Fitting a nanobody to holo-[acyl-carrier-protein] synthase

How can a binder cover a surface where oily side chains lie among charges of both signs? This site on bacterial holo-[acyl-carrier-protein] synthase, formed mostly by helices and loops, offers aromatic rings alongside arginine, lysine and acidic residues. A nanobody has to cover the nonpolar parts while finding partners for the polar groups it shields from water. All structures and outcomes here come from computation, and none is measured in an experiment.

Target sequence: MKITGLGTDIVEVERIAEFAKNSAALERVFSKTELEYCLNKKNKYEHLAVRFAAKEAVYKALPFGGVALKDIEVSNLSDGSPQVTVNDKRAETFKINISLSHTKNYATAVALVTEYEDNK

Starting nanobody: EVQLVESGGGLVQPGGSLRLSCAASGRTSDKLGRGWYRQAPGKGRELVAGIRILSGTTGYADSVKGRFTISRDNAKNTLYLQMNSLRPEDTAVYYCAFLDDTVLGSNTDPVSYWGQGTLVTVSS

Predicted structure:
């Protein structure tokens, strides 16, 4: 395992709630699937905020730029644990692990980017 | 509907410092990124520094990392570029830009609004 990048971000839930008032801006950052998941939740802005923090953390951890936040898609496995897919061919050689946490007021994420070692 | 006015350019000796400002008016809440671009004589425009307004995440061109700092003042709706340790190759017209996209660190980032530019000349 070779660590290529580590990223973190923290965001205020209230700032995401204010941002979300602009639906066009929201659609530039979040995929349709992410919006359908988050907007159906009682605490929807906490869910949006933690996904925003995750996207930023991943962006900072990647060894390349030029990736739109919408293309860093956060989803949940059947057991509820989060995962991320980066819709960019340059990401195919990396494994990306995320860890998320939030309160009512803040959301944070950590992203660890590693190279696959099973390419021998 | 968005107007960007740069200021702070001028003549400076190598090793000197300048602070560029960009005052914005009009509706800016739907543009997620802010940036400074520059265009040297005979070259295309290049991204120098960018910032995302929600997170404060910044990105810099390799040629300016450690010397330039992008920042903003939300109360004044003003974007700044602090330029330290200036070199002759930093001579260019500097443009303020508001970006529609959330992409940083790419010269291909789409730009929604441009300022008119401010000239920076670094010469002895």
């Amino acid at each position: 395992m070779k660590i290529t990048g580590l990223g973190t971000d923290i965001v205020e839930v209230e700032r995401i709630a204010e941002f979300a008032k602009n639906s066009a801006a929201l659609e530039r950052v979040f995929s349709k699937t992410e919006l359908e998941y988050c907007l159906n939740k009682k605490n929807k802005y906490e869910h949006l905020a933690v996904r925003f923090a995750a996207k930023e953390a991943v962006y900072k951890a990647l060894p390349f730029g030029g990736v739109a936040l919408k293309d860093i898609e956060v989803s949940n496995l059947s057991d509820g644990s989060p995962q991320v897919t980066v819709n960019d061919k340059r990401a195919e050689t990396f494994k990306i692990n995320i860890s998320l946490s939030h309160t009512k007021n803040y959301a944070t994420a950590v992203a660890l980017v590693t190279e696959y070692e099973d390419n021998k | 509907e968005v107007q960007l006015v740069e200021s702070g350019g001028g003549l400076v000796q190598p090793g000197g410092s300048l602070r560029l400002s960009c005052a914005a008016s009009g509706r800016t809440s739907d543009k997620l990124g802010r940036g400074w671009y520059r265009q040297a004589p005979g070259k295309g425009r290049e991204l120098v520094a960018g910032i995302r307004i929600l997170s404060g995440t910044t990105g810099y061109a390799d040629s300016v990392k450690g010397r330039f700092t992008i920042s903003r003042d939300n109360a004044k709706n003003t974007l700044y570029l602090q330029m330290n340790s200036l070199r002759p190759e930093d001579t260019a017209v500097y443009y303020c830009a508001f970006l529609d996209d959330t992409v940083l660190g790419s010269n291909t980032d789409p730009v929604s609004y441009w300022g008119q530019g401010t000239l920076v000349t670094v010469s002895s």

Numbering runs sequentially along each chain and follows no antibody convention. Each candidate is built on the running best and compared with it. Replacements are always in the binder, in its binding loops CDR1, CDR2 and CDR3.

What does Val103Pro do in CDR3?

Prediction: It is disfavored by the calculation. Val103 rests against the target's loop residues Gly66 and Ala68, whereas the proline candidate has no reliable pose. Proline restricts the backbone and lacks an amide hydrogen, which may not suit this loop.

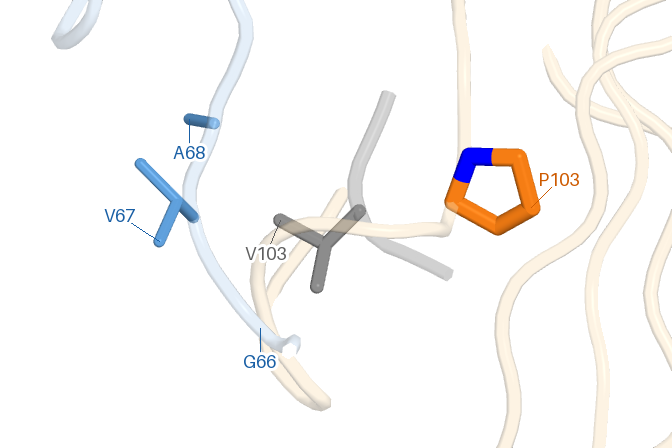
Val103Pro beside target Gly66, Val67 and Ala68, with the old side chain gray, the new one orange and target residues blue. Throughout, dashed lines are the polar contacts of just the one model drawn; the text follows the consensus of the predictions, so the two can differ.

How do Asp30Asn in CDR1 and Gly105Ser in CDR3 fare together?

Prediction: The calculation disfavors the pair. Asp30 only grazes the target's Asn22, and Gly105 has no consistent partner. The candidate cannot be placed with confidence, and the sparse original contacts do not explain why.

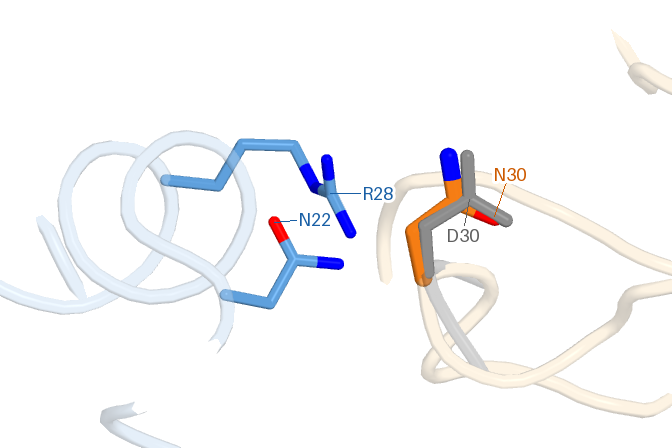
Asp30Asn near target Asn22 and Arg28, with the candidate laid onto the earlier pose.

What follows from Arg52Tyr in CDR2?

Prediction: This candidate is strongly disfavored. Arg52 lies against the target's Glu56 and Leu69 and forms a salt bridge with Glu56. With tyrosine, no dependable pose emerges, probably because a neutral ring cannot stand in for that charge pair.

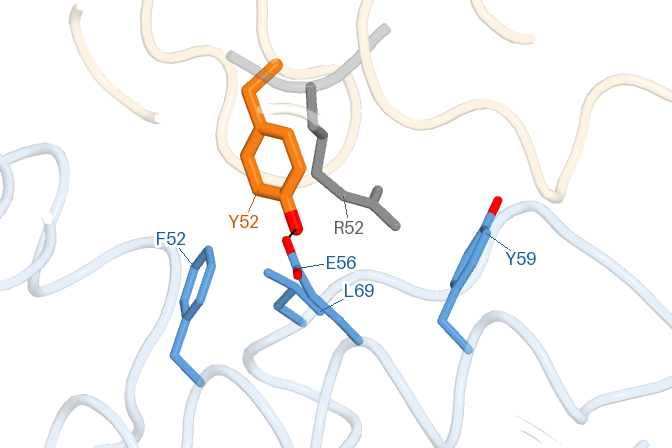
Arg52Tyr with target Phe52, Glu56, Tyr59 and Leu69.

What about Ile53Glu in CDR2?

Prediction: It is strongly favored by the calculation and becomes the running best. Both residues make a backbone hydrogen bond to the target's Arg15, so the contact changes lie elsewhere. Binder Arg27 gains a salt bridge with target Glu18, Asp30 a backbone hydrogen bond to Asn22, and Leu32 packing against Ala25, while binder Leu104 loses its backbone hydrogen bond with Gly66.

Glu53 forms no salt bridge with the target. Its charge may instead ease the repulsion between target Arg15 and the nearby Arg72 of the binder's framework, though this is only an inference.

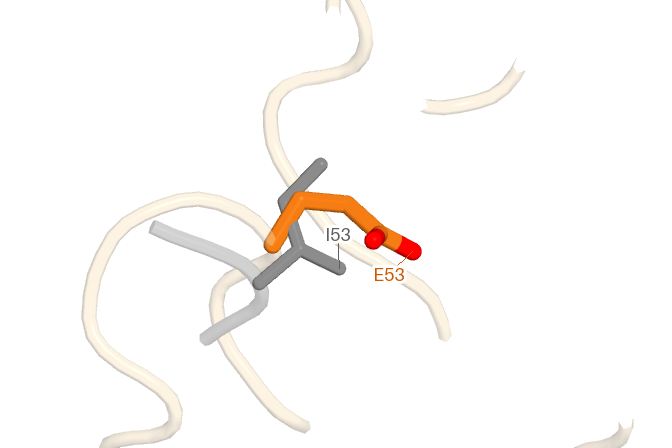
Ile53Glu, with no target residue near enough to be drawn.

How does the design respond to Arg52Glu with Val103Leu?

Prediction: The calculation strongly disfavors the combination. No trustworthy pose remains in which to compare either residue with the old contacts, Arg52 on the target's Glu56 and Leu69 and Val103 on its Gly66 and Ala68. Putting an acid opposite Glu56 is the likelier problem, although this pair cannot separate the two effects.

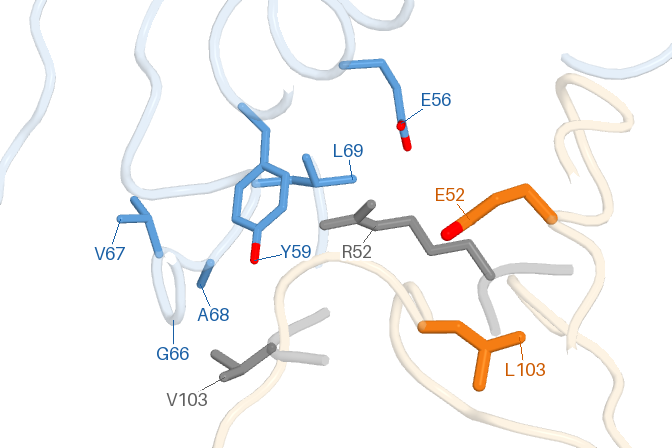
Arg52Glu and Val103Leu with target Glu56, Tyr59 and the Gly66 to Leu69 stretch.

What is the effect of Arg27Gln in CDR1?

Prediction: The replacement is disfavored. Arg27 pairs with the target's helical Glu18, but neutral glutamine finds no lasting contact, and binder Asp30 also loses its backbone hydrogen bond to Asn22. The salt bridge appears to help hold CDR1 against the target.

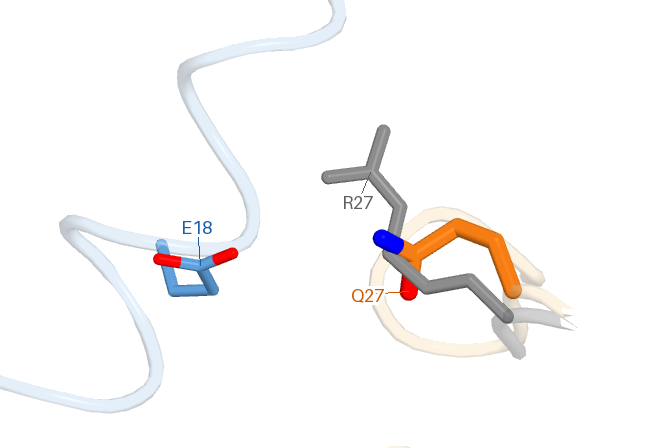
Arg27Gln beside target Glu18.

What happens with Gly105Ser and Asp109Gly, both in CDR3?

Prediction: The pair is favored by the calculation and joins Glu53 in the running best. Ser105 brushes the target's Gly66, where glycine has no regular contact, and position 109 has no stable partner before or after. Such a small contact explains little. Loop shape or the removal of a negative charge may matter, and neither replacement can take the credit alone.

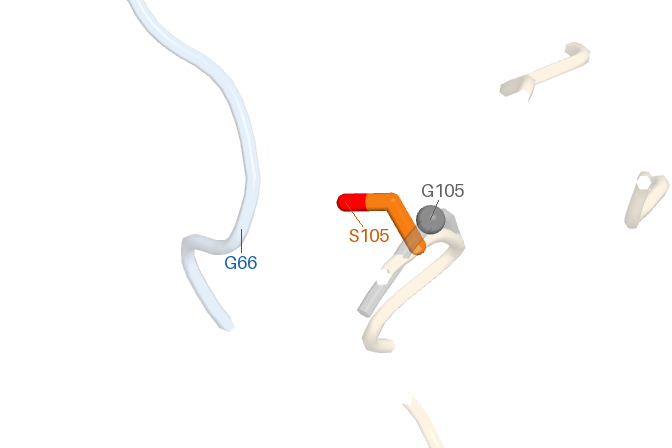
Gly105Ser beside target Gly66.

How do Leu104Ile and Ser105Gly compare with the running best?

Prediction: Together they are disfavored. Isoleucine lies against the target's Tyr59 as leucine does, but Gly105 gives up the light touch on Gly66, and binder Asp30 loses its backbone hydrogen bond to Asn22. Either isoleucine's branching near the backbone or glycine's flexibility could be responsible.

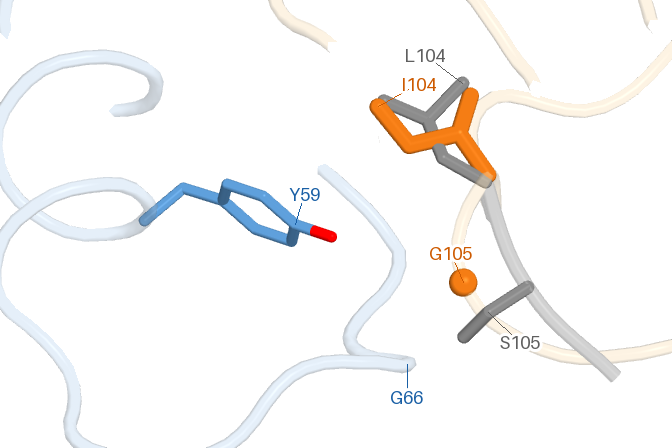
Leu104Ile and Ser105Gly with target Tyr59 and Gly66.

What comes of Leu54Phe in CDR2 with Asp101Gly in CDR3?

Prediction: The calculation disfavors this candidate. Leu54 nestles among the target's Arg15, Ile16, Phe19 and Phe52. Phenylalanine keeps these neighbors and reaches Val11, but loses the backbone hydrogen bond to Arg15. Gly101 drops the faint contacts of aspartate with target Arg28 and Ala68.

Elsewhere, binder Leu32 moves from Ala25 and Arg28 to Val29, binder Asp30 changes how it bonds to Asn22, and binder Arg52 meets Tyr59. The larger ring may be nudging the loops aside, though Asp101Gly could also contribute.

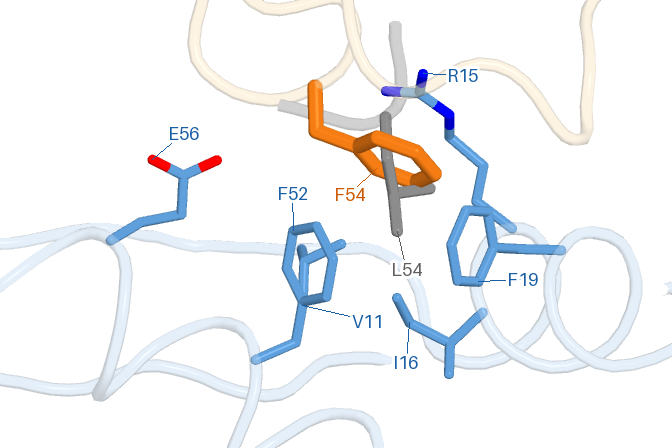
Leu54Phe among target Val11, Arg15, Ile16, Phe19, Phe52 and Glu56.

Does Ser105Thr make a difference?

Prediction: The calculation is essentially indifferent, and serine stays. Threonine skims the target's Gly66 just as serine does, although binder Leu104 loses its packing on Tyr59. There seems to be room for an extra methyl group at this edge of the interface.

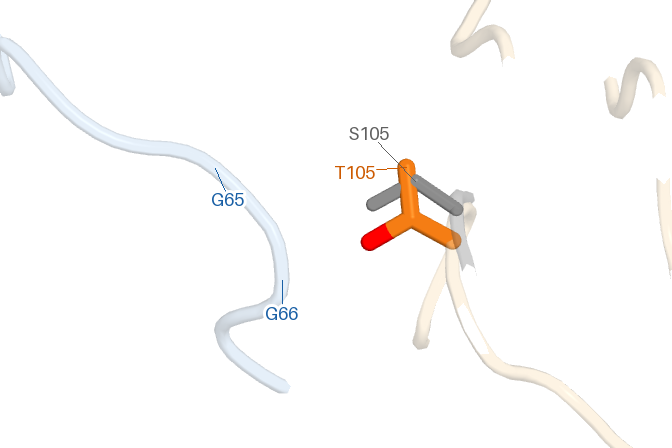
Ser105Thr near target Gly65 and Gly66.

What do Lys31Ala in CDR1 and Glu53Ile do together?

Prediction: They are strongly disfavored. Alanine loses the marginal contact of Lys31 with the target's Phe19. Ile53 now only grazes target Arg15 in place of a backbone hydrogen bond, and binder Asp30 loses its backbone bond to Asn22. The result fits the earlier preference for Glu53, but Lys31Ala may share the cost.

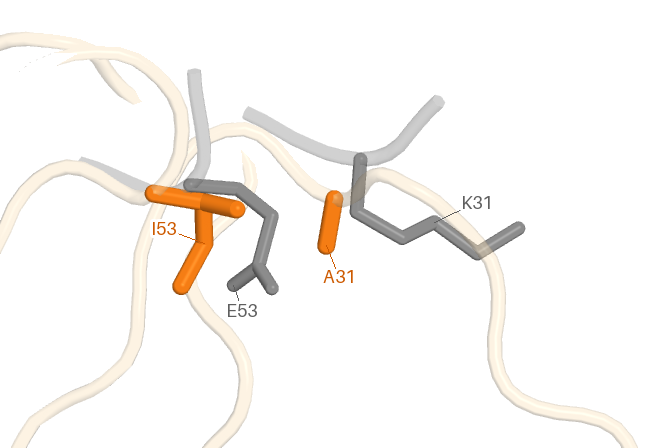
Glu53Ile and Lys31Ala, with no target residue within drawing distance.

How does Ser55Ala in CDR2 fare alongside Val103Thr?

Prediction: The pair is neither favored nor disfavored, and is not carried forward. Ala55 still sits against the target's Phe52 and Glu56 but cannot make serine's hydrogen bond to Glu56. Thr103 keeps the packing on target Gly66 and Ala68 and adds a backbone hydrogen bond to Tyr59. Both replacements may be harmless, or a loss and a gain may cancel.

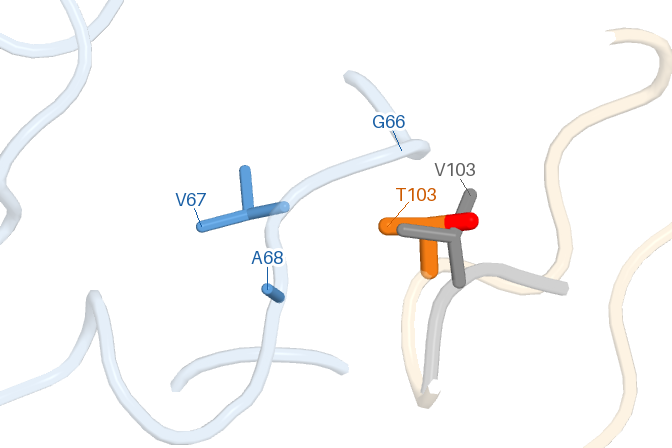
Val103Thr against target Gly66, Val67 and Ala68.

And Thr57Glu in CDR2 with Val103Phe?

Prediction: This combination is strongly disfavored by the calculation. Thr57 hydrogen-bonds to the target's Glu56 and leans on Tyr59. Glutamate trades these for a salt bridge with Lys60, but also approaches the like-charged Asp9. Phe103 fails to keep valine's hold on Gly66 and Ala68.

The whole pose shifts. Binder Leu32 leaves Ala25 and Arg28, Asp30 rearranges its hydrogen bonds to Asn22 and Arg28, and Lys31 comes near the positive Arg28. The new salt bridge apparently cannot offset these changes, whichever replacement drives them.

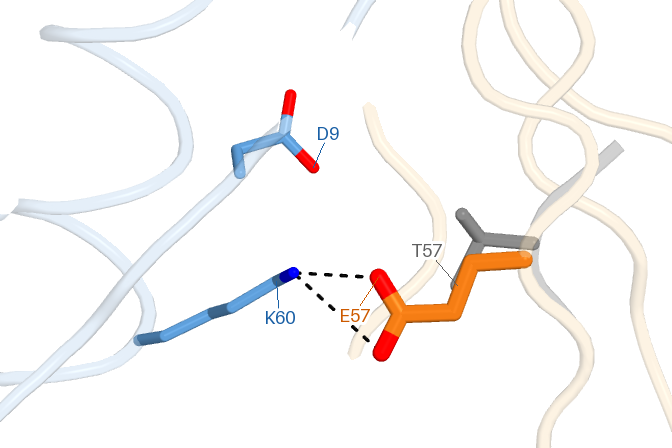
Thr57Glu with target Asp9 and Lys60, the old binder laid onto the new pose.

What does Val103Leu do by itself?

Prediction: The outcome is about unchanged, and valine stays. Leucine keeps the target's Gly66 and Ala68, extends to Val67 and makes a backbone hydrogen bond to Tyr59, so added contacts need not bring a gain. Its tolerance here also points to Arg52Glu as the main cost in the earlier pairing, although CDR3 has changed since.

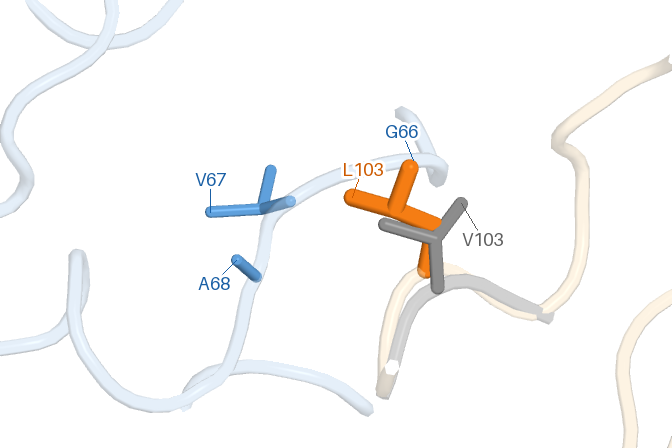
Val103Leu against target Gly66, Val67 and Ala68.

What is the result of Glu53Thr?

Prediction: The calculation strongly disfavors it. The backbone hydrogen bond to the target's Arg15 survives, while binder Leu104 loses its packing on Tyr59. Ser105Thr loses that packing at no apparent cost, so the contacts do not explain the outcome. Threonine and isoleucine are both uncharged and branched near the backbone, suggesting that glutamate's charge or shape matters.

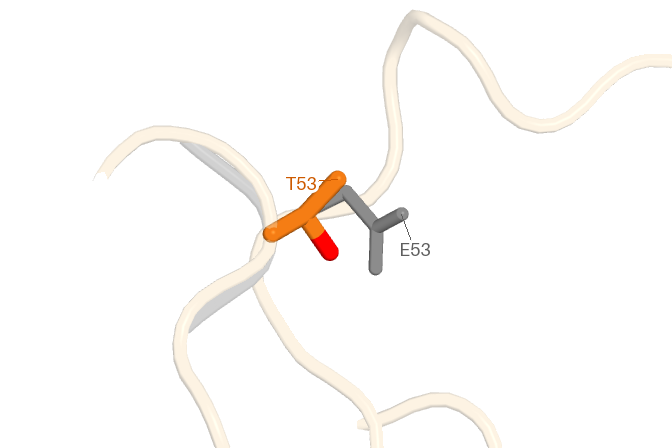
Glu53Thr, with no target residue close enough to appear.

How does Thr57Ile turn out?

Prediction: It is strongly disfavored. Isoleucine presses against the target's Glu56, Tyr59 and Lys60 but lacks the hydroxyl that bonds to Glu56, and binder Leu104 comes away from Tyr59. Covering a carboxylate with hydrocarbon while removing one of its hydrogen-bond partners is a plausible source of the penalty.

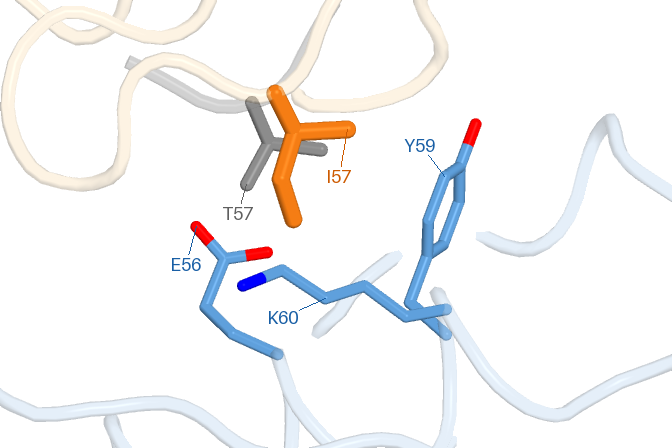
Thr57Ile with target Glu56, Tyr59 and Lys60.

What changes with Lys31Met?

Prediction: The replacement is strongly disfavored by the calculation. Methionine loses lysine's glancing contact with the target's Phe19, and binder Asp30 swaps its backbone hydrogen bond to Asn22 for a different hydrogen bond to the same residue. These small changes hardly account for the result. Lysine's charge may support the binder's own loop arrangement, which would also fit the candidate containing Ala31.

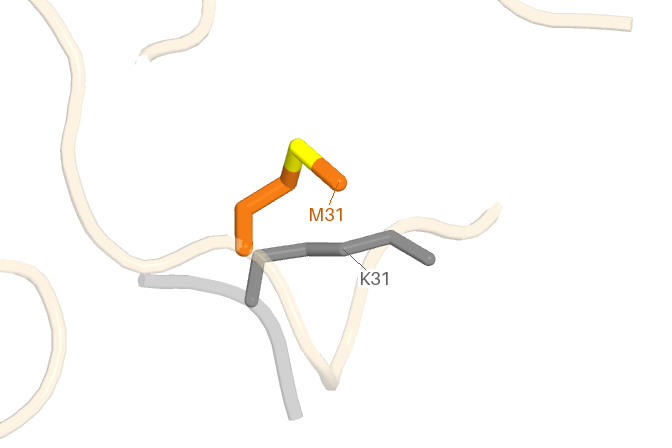
Lys31Met, with no target residue near enough to be shown.

What do Leu54Arg and Thr57Ser do in CDR2?

Prediction: The calculation strongly disfavors the pair. Leu54 fills the patch formed by the target's Arg15, Ile16, Phe19 and Phe52, and Thr57 engages its Glu56 and Tyr59, but the candidate has no convincing pose. Serine retains a hydroxyl, so a positive charge forced among oily residues beside Arg15 is the more likely cause, though it is not tested alone.

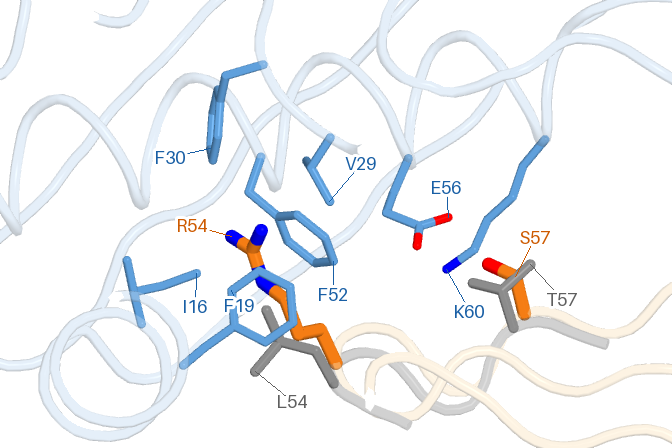
Leu54Arg and Thr57Ser laid onto the earlier pose, with target Ile16, Phe19, Val29, Phe30, Phe52, Glu56 and Lys60.

The best design overall carries Ile53Glu, Gly105Ser and Asp109Gly. The calculation strongly favors it over the start, and its predicted interface is moderately confident.

Final nanobody: EVQLVESGGGLVQPGGSLRLSCAASGRTSDKLGRGWYRQAPGKGRELVAGIRELSGTTGYADSVKGRFTISRDNAKNTLYLQMNSLRPEDTAVYYCAFLDDTVLSSNTGPVSYWGQGTLVTVSS

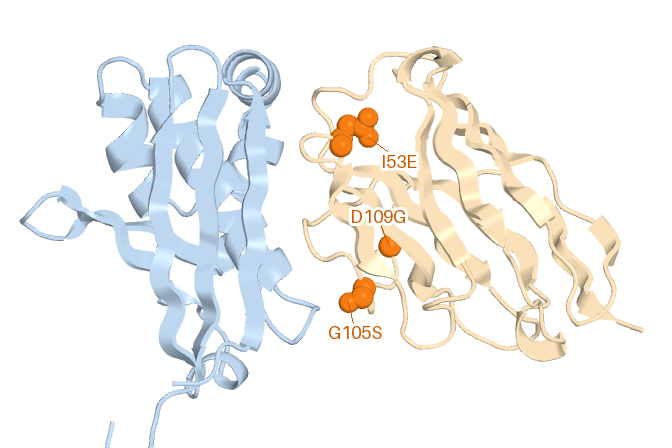
The final complex, with the target pale blue, the binder pale orange and side chains that differ from the start as orange spheres.

What, then, does this target want from a binder? The predictions favor a CDR2 that meets target Glu56 with a positive Arg52 and a hydroxyl at Thr57, sets the nonpolar Leu54 against target Ile16, Phe19 and Phe52, and has glutamate at position 53. In CDR1 they favor Arg27 opposite target Glu18 and lysine at position 31, with Leu32 resting on target Phe19, Ala25 and Arg28. CDR3 covers target Tyr59 with Leu104 and reaches Leu69 with Thr102. It accepts valine or leucine at 103, against target Gly66 and Ala68, and serine or threonine at 105.

The predictions argue against removing the charges at binder positions 27, 31, 52 and 53, against isoleucine at 57 and against proline at 103. With less certainty, since they appear only in pairs, they also discourage arginine or phenylalanine at 54, glutamate at 57 and phenylalanine at 103.